Flavodoxin minibinder: side-chain replacements and their predicted effects

The target is a flavodoxin from Bacillota, and the binder is a 94-residue minibinder.

Target sequence: MNALIICESVHHDNTYKIAKVIAEAIGAKLCRPDEVEAGVIETYDLIGFGSGIYYGKHHEKLYRLIEDADIKGKNVFVFSTSGMGKETYNKALIDYVESKGANVKGSFACKGYDTYSIFKLIGGIAKGHPDDMDMEKAKSFAKTFIESDL
Starting binder sequence: GFIRDAIRLFENALRAPDPYDALEQSYMPVENMAYAIGDAMEAAGDLGDPEGLRNLRIANTVMRTINRALDDPNADLEAVIREILRYLRRELAQ

A model of the two together, with the target as the first chain:
């Protein structure tokens, strides 16, 4: 299985930590949206998209990259971190990739220390997350792709 | 501004039939207002704006209060909404 995880994250962001755990569990390459061209995405069998949640949605850089990509028929998963950590926050991106013909194989969310730059000025939100339990849940989520033989 | 908009949000939350759903649904609007405050400060080139920083701290306090309440199975969630309103009204009066 050839897997790519695309994560928009500020340096040391908690979303990146989750992405790294997933990437290590499935042997995926991990990159930022700015580090990959849409045509390269098309060469992977499994593509993961993740970021923090801003104004109720994943980061716009993910949407812009996906707009240019041909992901029809591709297996995709979506993940996020946010102050509430609700999986329902993934819905907009899931709907978008499905509208482009992708097959969504799973979705993951957890609480994450929000390091969007302005929140650093006031000490962040959801301190203490992701914690060890969040990391184990991310690993278990990732292993479902290995066991299912995408 | 922010404090008045937040008061209206939680006044509506207090009238809702399910306090859990009301609090849960109030988190994202507060978070969005905080992002808007931060974006405005960045656009103005003034990340030290005392009013903006104060409003961000108020928003953070409200969001943390919601999270703690929803994670606590023993919380009286209607009382939490009233506590948030009391806090916001006190902040507005300053």
């Amino acid at each position: 299985m050839n897997a790519l995880i695309i994560c928009e994250s500020v340096h040391h962001d908690n979303t990146y930590k989750i992405a790294k755990v997933i990437a290590e569990a499935i042997g995926a390459k991990l990159c930022r949206p700015d580090e990959v061209e849409a045509g390269v995405i098309e060469t992977y069998d499994l593509i993961g998209f993740g970021s923090g949640i801003y104004y109720g949605k994943h980061h716009e850089k993910l949407y812009r990259l996906i707009e240019d990509a041909d992901i029809k028929g591709k297996n995709v998963f979506v993940f996020s971190t946010s102050g509430m950590g609700k999986e329902t926050y993934n819905k907009a991106l899931i709907d978008y990739v499905e509208s482009k013909g992708a097959n969504v194989k799973g979705s993951f969310a957890c609480k994450g220390y929000d390091t969007y730059s302005i929140f650093k000025l006031i000490g962040g939100i959801a301190k203490g997350h992701p914690d060890d339990m969040d990391m184990e849940k991310a690993k278990s989520f990732a292993k479902t792709f290995i066991e299912s033989d995408l | 501004g922010f404090i008045r908009d937040a008061i209206r949000l939680f006044e509506n939350a207090l009238r809702a039939p399910d306090p859990y759903d009301a609090l849960e649904q109030s988190y994202m609007p507060v978070e969005n207002m905080a992002y808007a405050i931060g974006d405005a400060m960045e656009a103005a080139g003034d990340l030290g704006d005392p009013e903006g920083l104060r409003n961000l701290r108020i928003a953070n306090t409200v969001m943390r209060t919601i999270n703690r309440a929803l994670d606590d199975p023993n919380a009286d969630l209607e009382a939490v909404i009233r506590e948030i309103l009391r806090y916001l009204r006190r902040e507005l009066a300053q």

Every structure and every effect described here was computed by a prediction model, and none has been confirmed by experiment.

1. The first variant carried p.Tyr27His/p.Glu31His/p.Tyr35Ser on helix 2 of the binder and p.Leu56Phe on helix 3. Together they are expected to hurt binding badly, so the starting design stayed the parent sequence. In the parent, Tyr27 packed on the target's Gly83 and Met84, Glu31 only grazed Gly83, and Leu56 sat against Ile118 and Ile122. Tyr35 did the most: it lay among the target's Tyr54, Tyr55, Tyr116 and Phe119, and its side chain hydrogen-bonded to the backbone of Ile53. The model found no settled placement for the variant, so its new contacts are unknown. A likely contributor is Ser35, which is too small to replace an aromatic ring in that cluster.

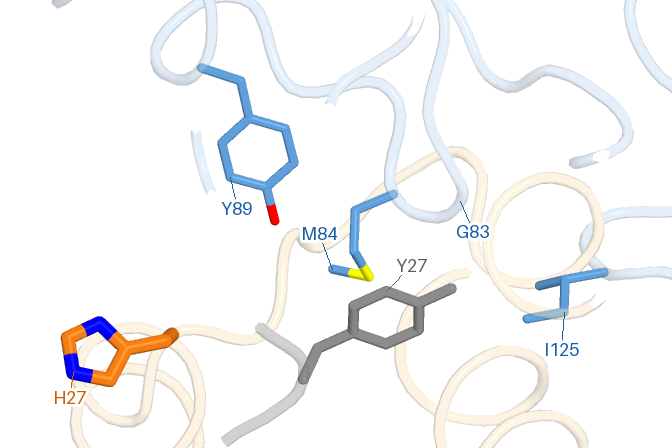
Close-up of p.Tyr27His, with the old side chain gray, the new one orange and the target's Gly83, Met84, Tyr89 and Ile125 blue; the variant is laid onto the earlier design's pose. In every panel, a dashed line is a polar contact in that particular model; the text counts only contacts that most of the models share.

2. Next came p.Tyr20His/p.Gly38Lys, both on helix 2. Computed binding went down plainly, and the parent sequence was kept. Tyr20 had no steady contact with the target, and Gly38 came only marginally close to the target's Ile118. The variant's placement was again uncertain, so the contacts explain little. One possibility is that a long, charged lysine sits poorly beside nonpolar Ile118.

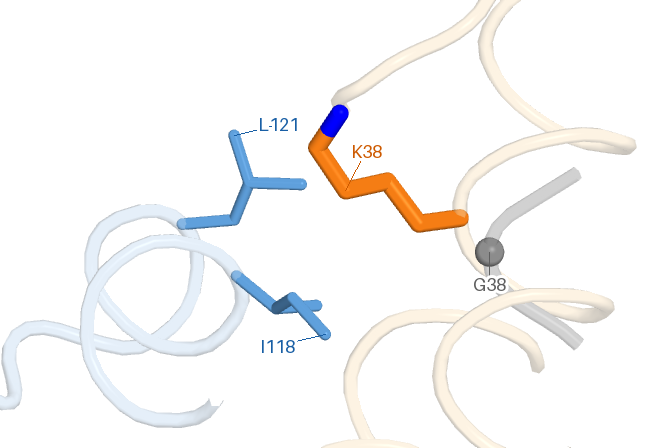
Close-up of p.Gly38Lys, with the target's Ile118 and Leu121.

3. This variant combined p.Glu24Gln/p.Tyr27Phe/p.Glu31Leu on helix 2 with p.Asn67Gly on helix 3. The set is expected to weaken binding greatly, and the parent sequence did not change. Before, Glu24 formed a salt bridge with the target's Lys86, Tyr27 covered Gly83 and Met84, and the side chain of Asn67 hydrogen-bonded to the backbone of Gly83. No reliable arrangement came out for the variant. Gly67 has no side chain with which to make that hydrogen bond, which may be part of the loss, but the four replacements cannot be separated.

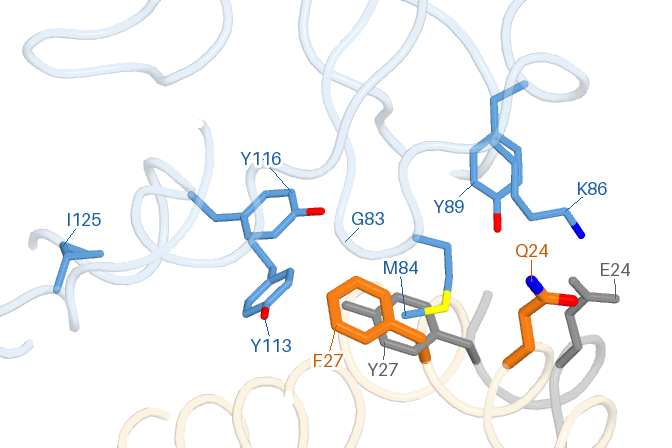
Close-up of p.Tyr27Phe and p.Glu24Gln, with the target's Gly83, Met84, Lys86, Tyr89, Tyr113, Tyr116 and Ile125.

4. Here the replacements were p.Asp21Glu/p.Glu24Ile/p.Ala36Pro on helix 2 and p.Asn60Val on helix 3. Computed binding dropped steeply, leaving the parent sequence as it was. Asp21 had no steady contact, Glu24 held its salt bridge with the target's Lys86, and Asn60 packed on Ile122 and Ile125. Ala36 contributed through its backbone, which hydrogen-bonded to the target's Tyr55. The model could not place the variant confidently. Proline is the prime suspect by inference: it lacks the backbone hydrogen that other residues have and fits badly inside a helix.

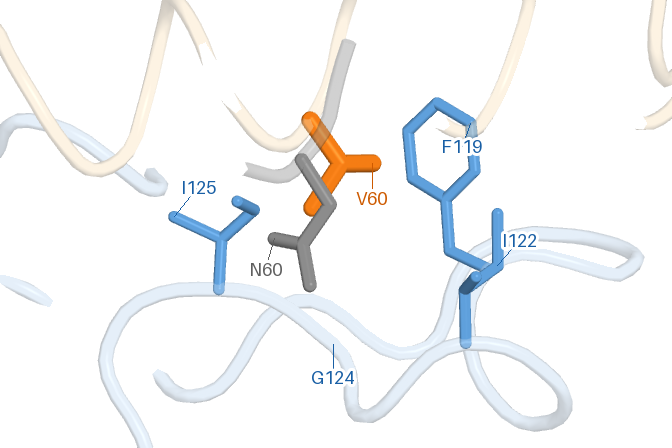
Close-up of p.Asn60Val, with the target's Phe119, Ile122, Gly124 and Ile125.

5. The fifth variant had p.Asp5Asn on helix 1, p.Asp21Glu/p.Glu24Ile on helix 2 and p.Asn60Val on helix 3. This set is expected to help greatly, and it became the parent sequence. Positions 5 and 21 touched nothing on the target before or after. Ile24 gave up the salt bridge with Lys86 and packed on Met84 and Thr88 instead, while Val60 kept the contacts of Asn60 with Ile122 and Ile125. Nearby, Tyr20 gained a hydrogen bond to Lys86, Tyr27 gained one to the backbone of Met84, and Met28 reached Thr88; Tyr27 lost Gly83 and Leu53 lost Leu121. Nonpolar side chains probably suit these two spots, though no single replacement was isolated. Three of the four had also appeared in the previous variant, which strengthens the case against Pro36.

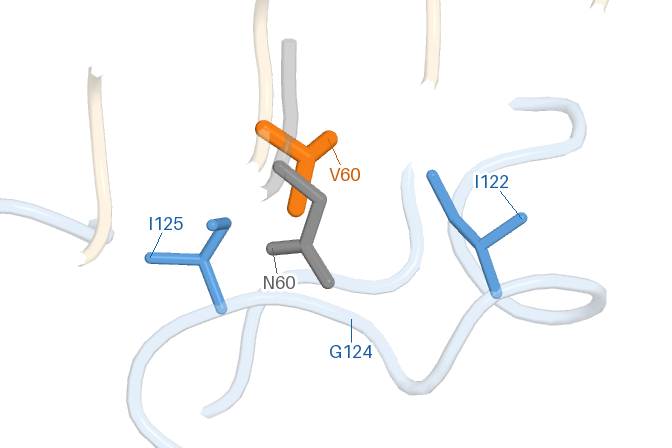
Close-up of p.Asn60Val, with the target's Ile122, Gly124 and Ile125.

6. On the new parent sequence, p.Met41Ile on helix 2 was paired with p.Asp71Arg on helix 3. The pair is expected to hurt severely and was not carried forward. Met41 had packed on the target's Ile118, and Asp71 had formed a salt bridge with Lys111. The variant had no dependable placement. Arg71 would set a positive charge near the positive Lys111, a plausible cause of the fall.

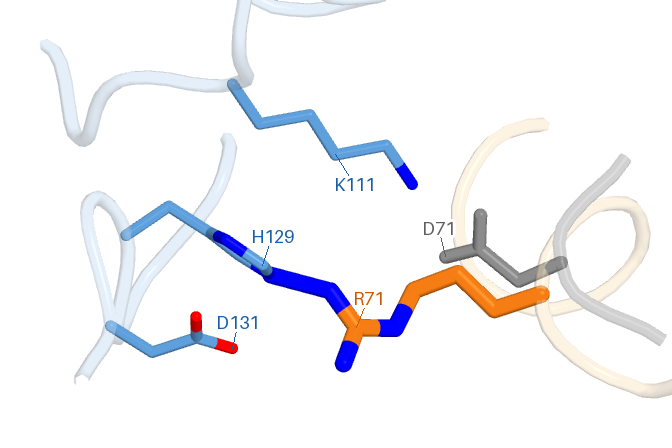
Close-up of p.Asp71Arg, with the target's Lys111, His129 and Asp131.

7. This variant held p.Ala34Leu/p.Tyr35Met/p.Ala36His on helix 2 and p.Asn67Asp on helix 3. Computed binding fell a long way, and the parent sequence stood. This time the model did place the variant. Leu34 still packed on the target's Phe119, and His36 kept the backbone hydrogen bond to Tyr55 and packed on it too. Met35 stayed on Tyr55 and Tyr116 and added Tyr54, but it lost Phe119 and the hydrogen bond to Asp114. Asp67 traded the bond to the Gly83 backbone for a salt bridge with Lys111. Elsewhere, Met28 gained Gly56 and Glu42 gained Tyr116, whereas Tyr20 lost its bond to Lys86 and Ile24 lost Met84 and Thr88. The new contacts apparently did not make up for the lost ones.

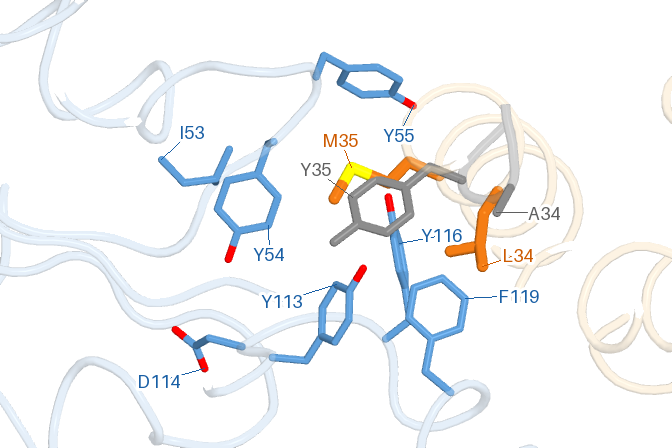
Close-up of p.Tyr35Met and p.Ala34Leu, with the target's Ile53, Tyr54, Tyr55, Tyr113, Asp114, Tyr116 and Phe119.

8. Two helix 2 replacements followed, p.Ile24Lys/p.Glu31His. Together they are expected to hurt binding strongly, so the parent sequence was retained. Ile24 had packed on the target's Met84 and Thr88. Glu31 had hydrogen-bonded to Tyr89, despite lying near the like charge of Asp114. No trustworthy pose emerged. Lys24 would bring a positive charge into the neighborhood of the target's Lys86, which may explain some of the loss; the share due to His31 is unknown.

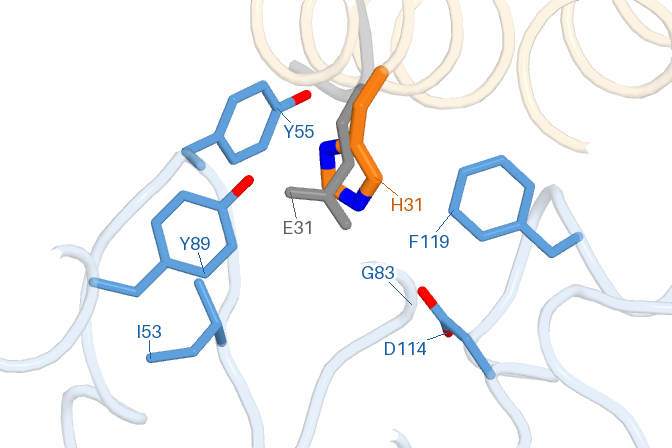
Close-up of p.Glu31His, with the target's Ile53, Tyr55, Gly83, Tyr89, Asp114 and Phe119.

9. The next variant had p.Met28Phe/p.Glu42Arg, both on helix 2. Computed binding went down sharply, and neither replacement was kept. Met28 had packed on the target's Thr88 and Tyr89, while Glu42 had hydrogen-bonded to Ser117 and packed on Ile118. With the variant's position unresolved, the cause is open. Phenylalanine is stiffer and bulkier than methionine, so it may fit this spot less easily.

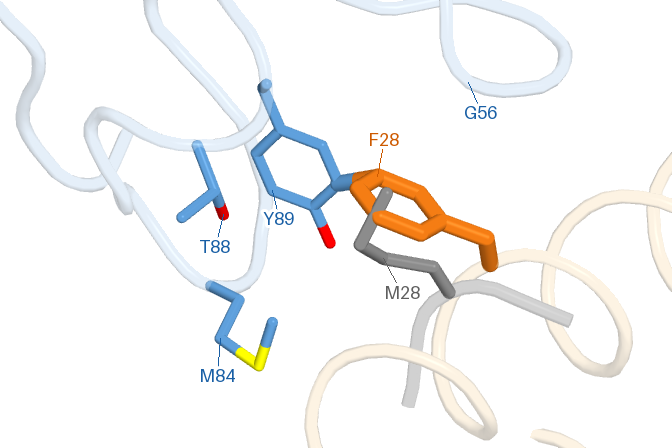
Close-up of p.Met28Phe, with the target's Gly56, Met84, Thr88 and Tyr89.

10. Then p.Pro19Lys/p.Met33Gln was tried, again on helix 2. The pair is expected to help, by a plain margin, and it entered the parent sequence. Neither position touched the target before or after. The Gly38 backbone gained a hydrogen bond to Ser117, and Met63 lost its packing on Phe119. These small shifts do not account for the gain. Both new side chains are polar, which may simply suit positions away from the target.

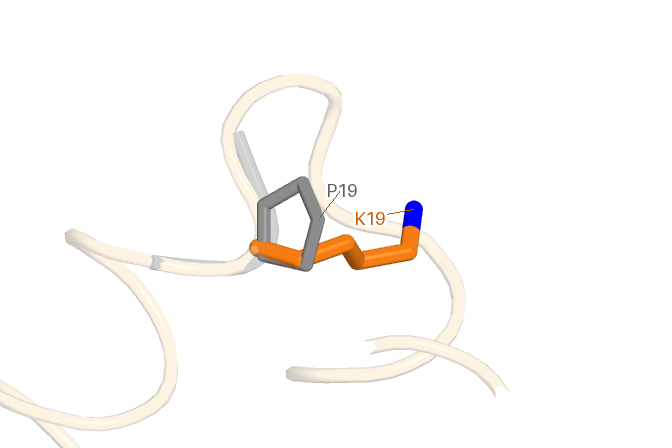
Close-up of p.Pro19Lys, with no target residue close enough to be drawn.

11. This variant joined p.Tyr27Asn/p.Glu42Asp on helix 2. It is expected to bind far less well, and the parent sequence remained in place. Tyr27 had packed on the target's Met84; Glu42 had hydrogen-bonded to Ser117 and packed on Ser117 and Ile118. The variant's contacts could not be read with confidence. Asn27 is small and polar, a weak substitute for an aromatic ring against Met84, and this probably mattered. Asp42 keeps the charge but is shorter, and its effect cannot be singled out.

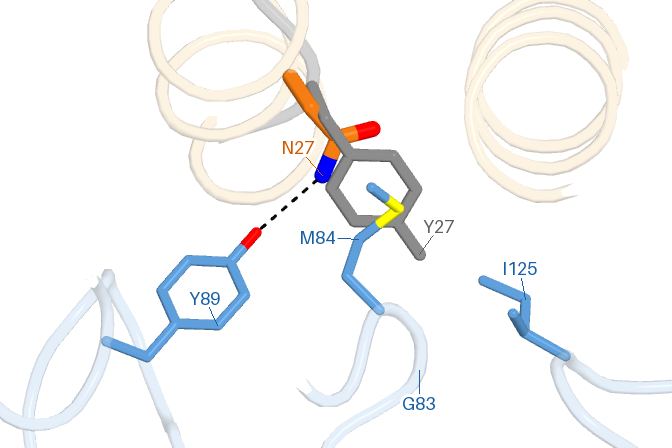
Close-up of p.Tyr27Asn, with the target's Gly83, Met84, Tyr89 and Ile125.

12. Four replacements came next: p.Tyr20Met/p.Asn32Asp/p.Met41Arg on helix 2 and p.Asn67Gln on helix 3. Computed binding went down heavily, and the parent sequence was unchanged. Tyr20 had hydrogen-bonded to the target's Lys86, Asn32 had packed on Tyr55, and Met41 had packed on Ile118. Asn67 had bonded to the Gly83 backbone and packed on Lys111. The prediction offered no firm pose. Met20 lacks the hydroxyl of tyrosine, so the link to Lys86 was probably lost, though any of the four could have contributed.

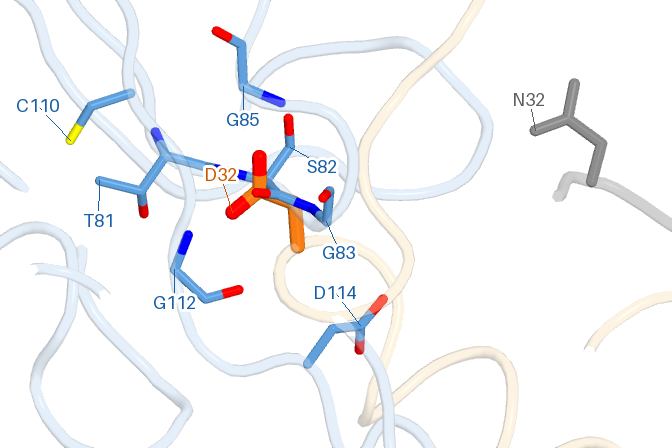
Close-up of p.Asn32Asp, laid onto the earlier design's pose, with the target's Thr81, Ser82, Gly83, Gly85, Cys110, Gly112 and Asp114.

13. The variant here was p.Tyr27Met/p.Asn32Val/p.Tyr35Asn on helix 2 with p.Arg64Ile on helix 3. It is expected to hurt very much and was set aside. Tyr27 had covered the target's Met84, and Asn32 had rested on Tyr55. Tyr35 had packed among Tyr54, Tyr55, Asp114, Tyr116 and Phe119 and hydrogen-bonded to Asp114. The side chain of Arg64 had bonded to the backbone of Ile122 and Gly124. No new contacts could be assigned with confidence. Nonpolar Ile64 cannot make those hydrogen bonds, one probable cost among several.

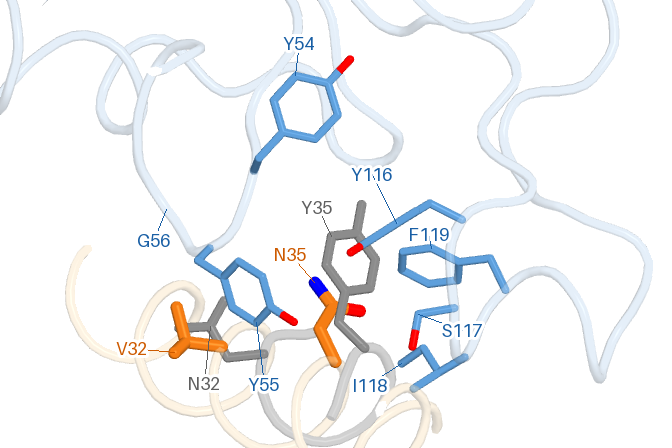
Close-up of p.Tyr35Asn and p.Asn32Val, with the target's Tyr54, Tyr55, Gly56, Tyr116, Ser117, Ile118 and Phe119.

14. This one spread p.Asn12Arg/p.Tyr20Glu/p.Asp46Asn/p.Arg64Glu over helix 1, helix 2, a loop and helix 3. Computed binding declined plainly, and the parent sequence was kept. Positions 12 and 46 had no steady contact in either version. Glu20 lost the hydrogen bond to the target's Lys86, and Glu64 lost those to the backbone of Ile122 and Gly124, keeping only a faint touch on Gly124 and Ile125. Tyr35 also lost Asp114, Glu42 lost its packing on Ser117, and the Gly38 backbone lost its bond to Ser117. The missing polar contacts at 20 and 64 are the likeliest reason.

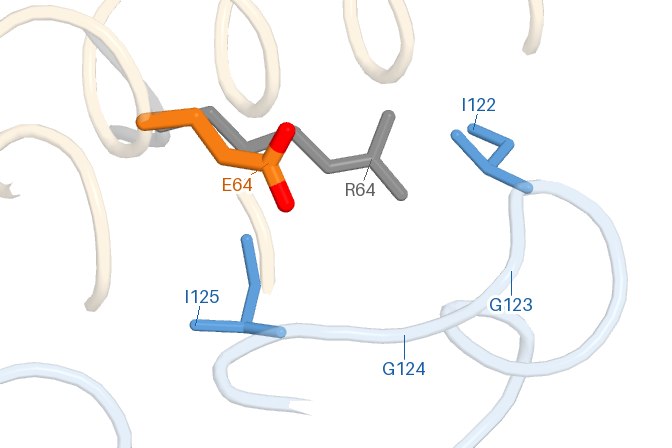
Close-up of p.Arg64Glu, with the target's Ile122, Gly123, Gly124 and Ile125.

15. Helix 3 alone was altered by p.Arg57Trp/p.Leu70Val. Both together are expected to reduce binding greatly, so neither was adopted. Trp57 still packed on the target's Ile122, as Arg57 had. Leu70 had packed on Met84 and Lys86, but Val70 only brushed Lys86. Asp71 gained a salt bridge with Lys86, while Val60 lost Ile125 and Asn67 lost its packing on Lys111. The shorter Val70 probably leaves Met84 uncovered, though that seems a small change for so large a drop.

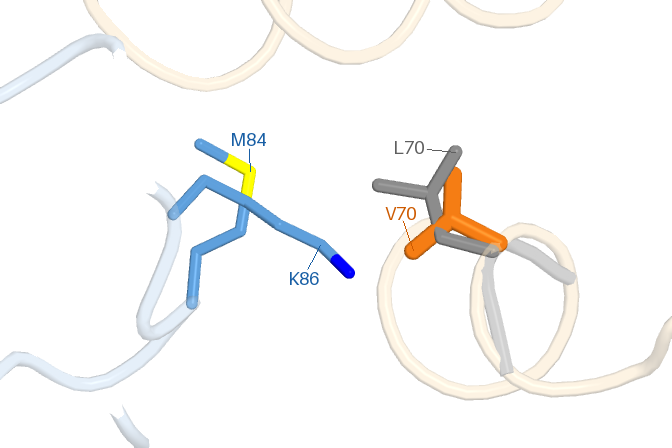
Close-up of p.Leu70Val, with the target's Met84 and Lys86.

16. The variant p.Tyr27Phe/p.Asp39Glu/p.Leu53Ile/p.Asp71Ile had two replacements on helix 2 and two on helix 3. Computed binding went down by a large amount, and the parent sequence stayed. Tyr27 had packed on the target's Met84, Asp39 had hydrogen-bonded to Tyr55 and Tyr116, Leu53 had scarcely met Ile118, and Asp71 had held its salt bridge with Lys111. The variant did not settle into a clear pose. Uncharged Ile71 cannot form a salt bridge, which may account for part of the drop.

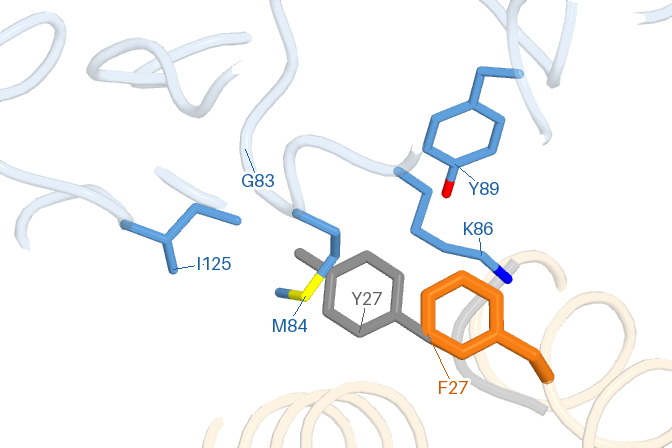
Close-up of p.Tyr27Phe, with the target's Gly83, Met84, Lys86, Tyr89 and Ile125.

The best design overall was therefore the parent sequence from variant 10, carrying p.Asp5Asn/p.Pro19Lys/p.Asp21Glu/p.Glu24Ile/p.Met33Gln/p.Asn60Val. Its computed binding is far better than that of the starting design.

Final binder sequence: GFIRNAIRLFENALRAPDKYEALIQSYMPVENQAYAIGDAMEAAGDLGDPEGLRNLRIAVTVMRTINRALDDPNADLEAVIREILRYLRRELAQ

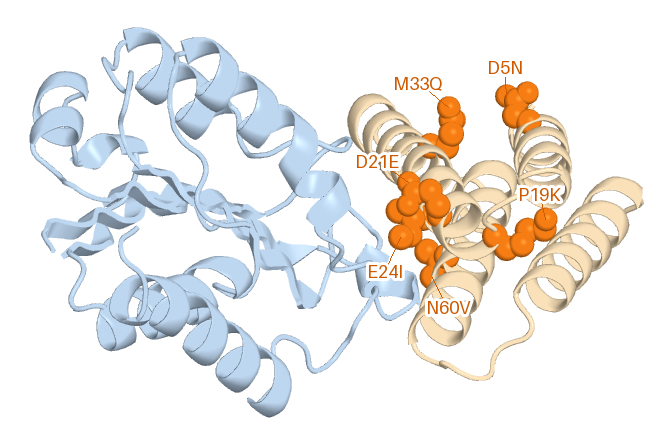
The whole final complex, with the target pale blue, the binder pale orange and the side chains that differ from the start shown as orange spheres.

What this target wants, as far as the predictions go, is a binder that presents two helices. On helix 2, they favor tyrosine at 35, set among the target's Tyr54, Tyr55, Tyr116 and Phe119 and bonded to Asp114; serine, methionine and asparagine there all came in losing sets. Tyrosine is also favored at 27 against Met84, where even phenylalanine appeared only in losing sets. Position 24 seems to want a nonpolar side chain facing Met84 and Thr88, since isoleucine arrived with the largest gain and lysine with a loss. Methionine at 28 and 41, tyrosine at 20 and glutamate at 42 are best left alone, and proline should be kept out of position 36.

On helix 3, the predictions favor valine at 60 and leucine at 56 and 70 for nonpolar packing, arginine at 64 and asparagine at 67 for hydrogen bonds to the target's backbone, and aspartate at 71 to pair with Lys111. Avoid positive charge near Lys86 or Lys111. Positions that face away from the target can still matter, as 19 and 33 suggest. Because replacements always came in groups, most of these preferences are inferences about single positions, and testing them one at a time would be the natural next step.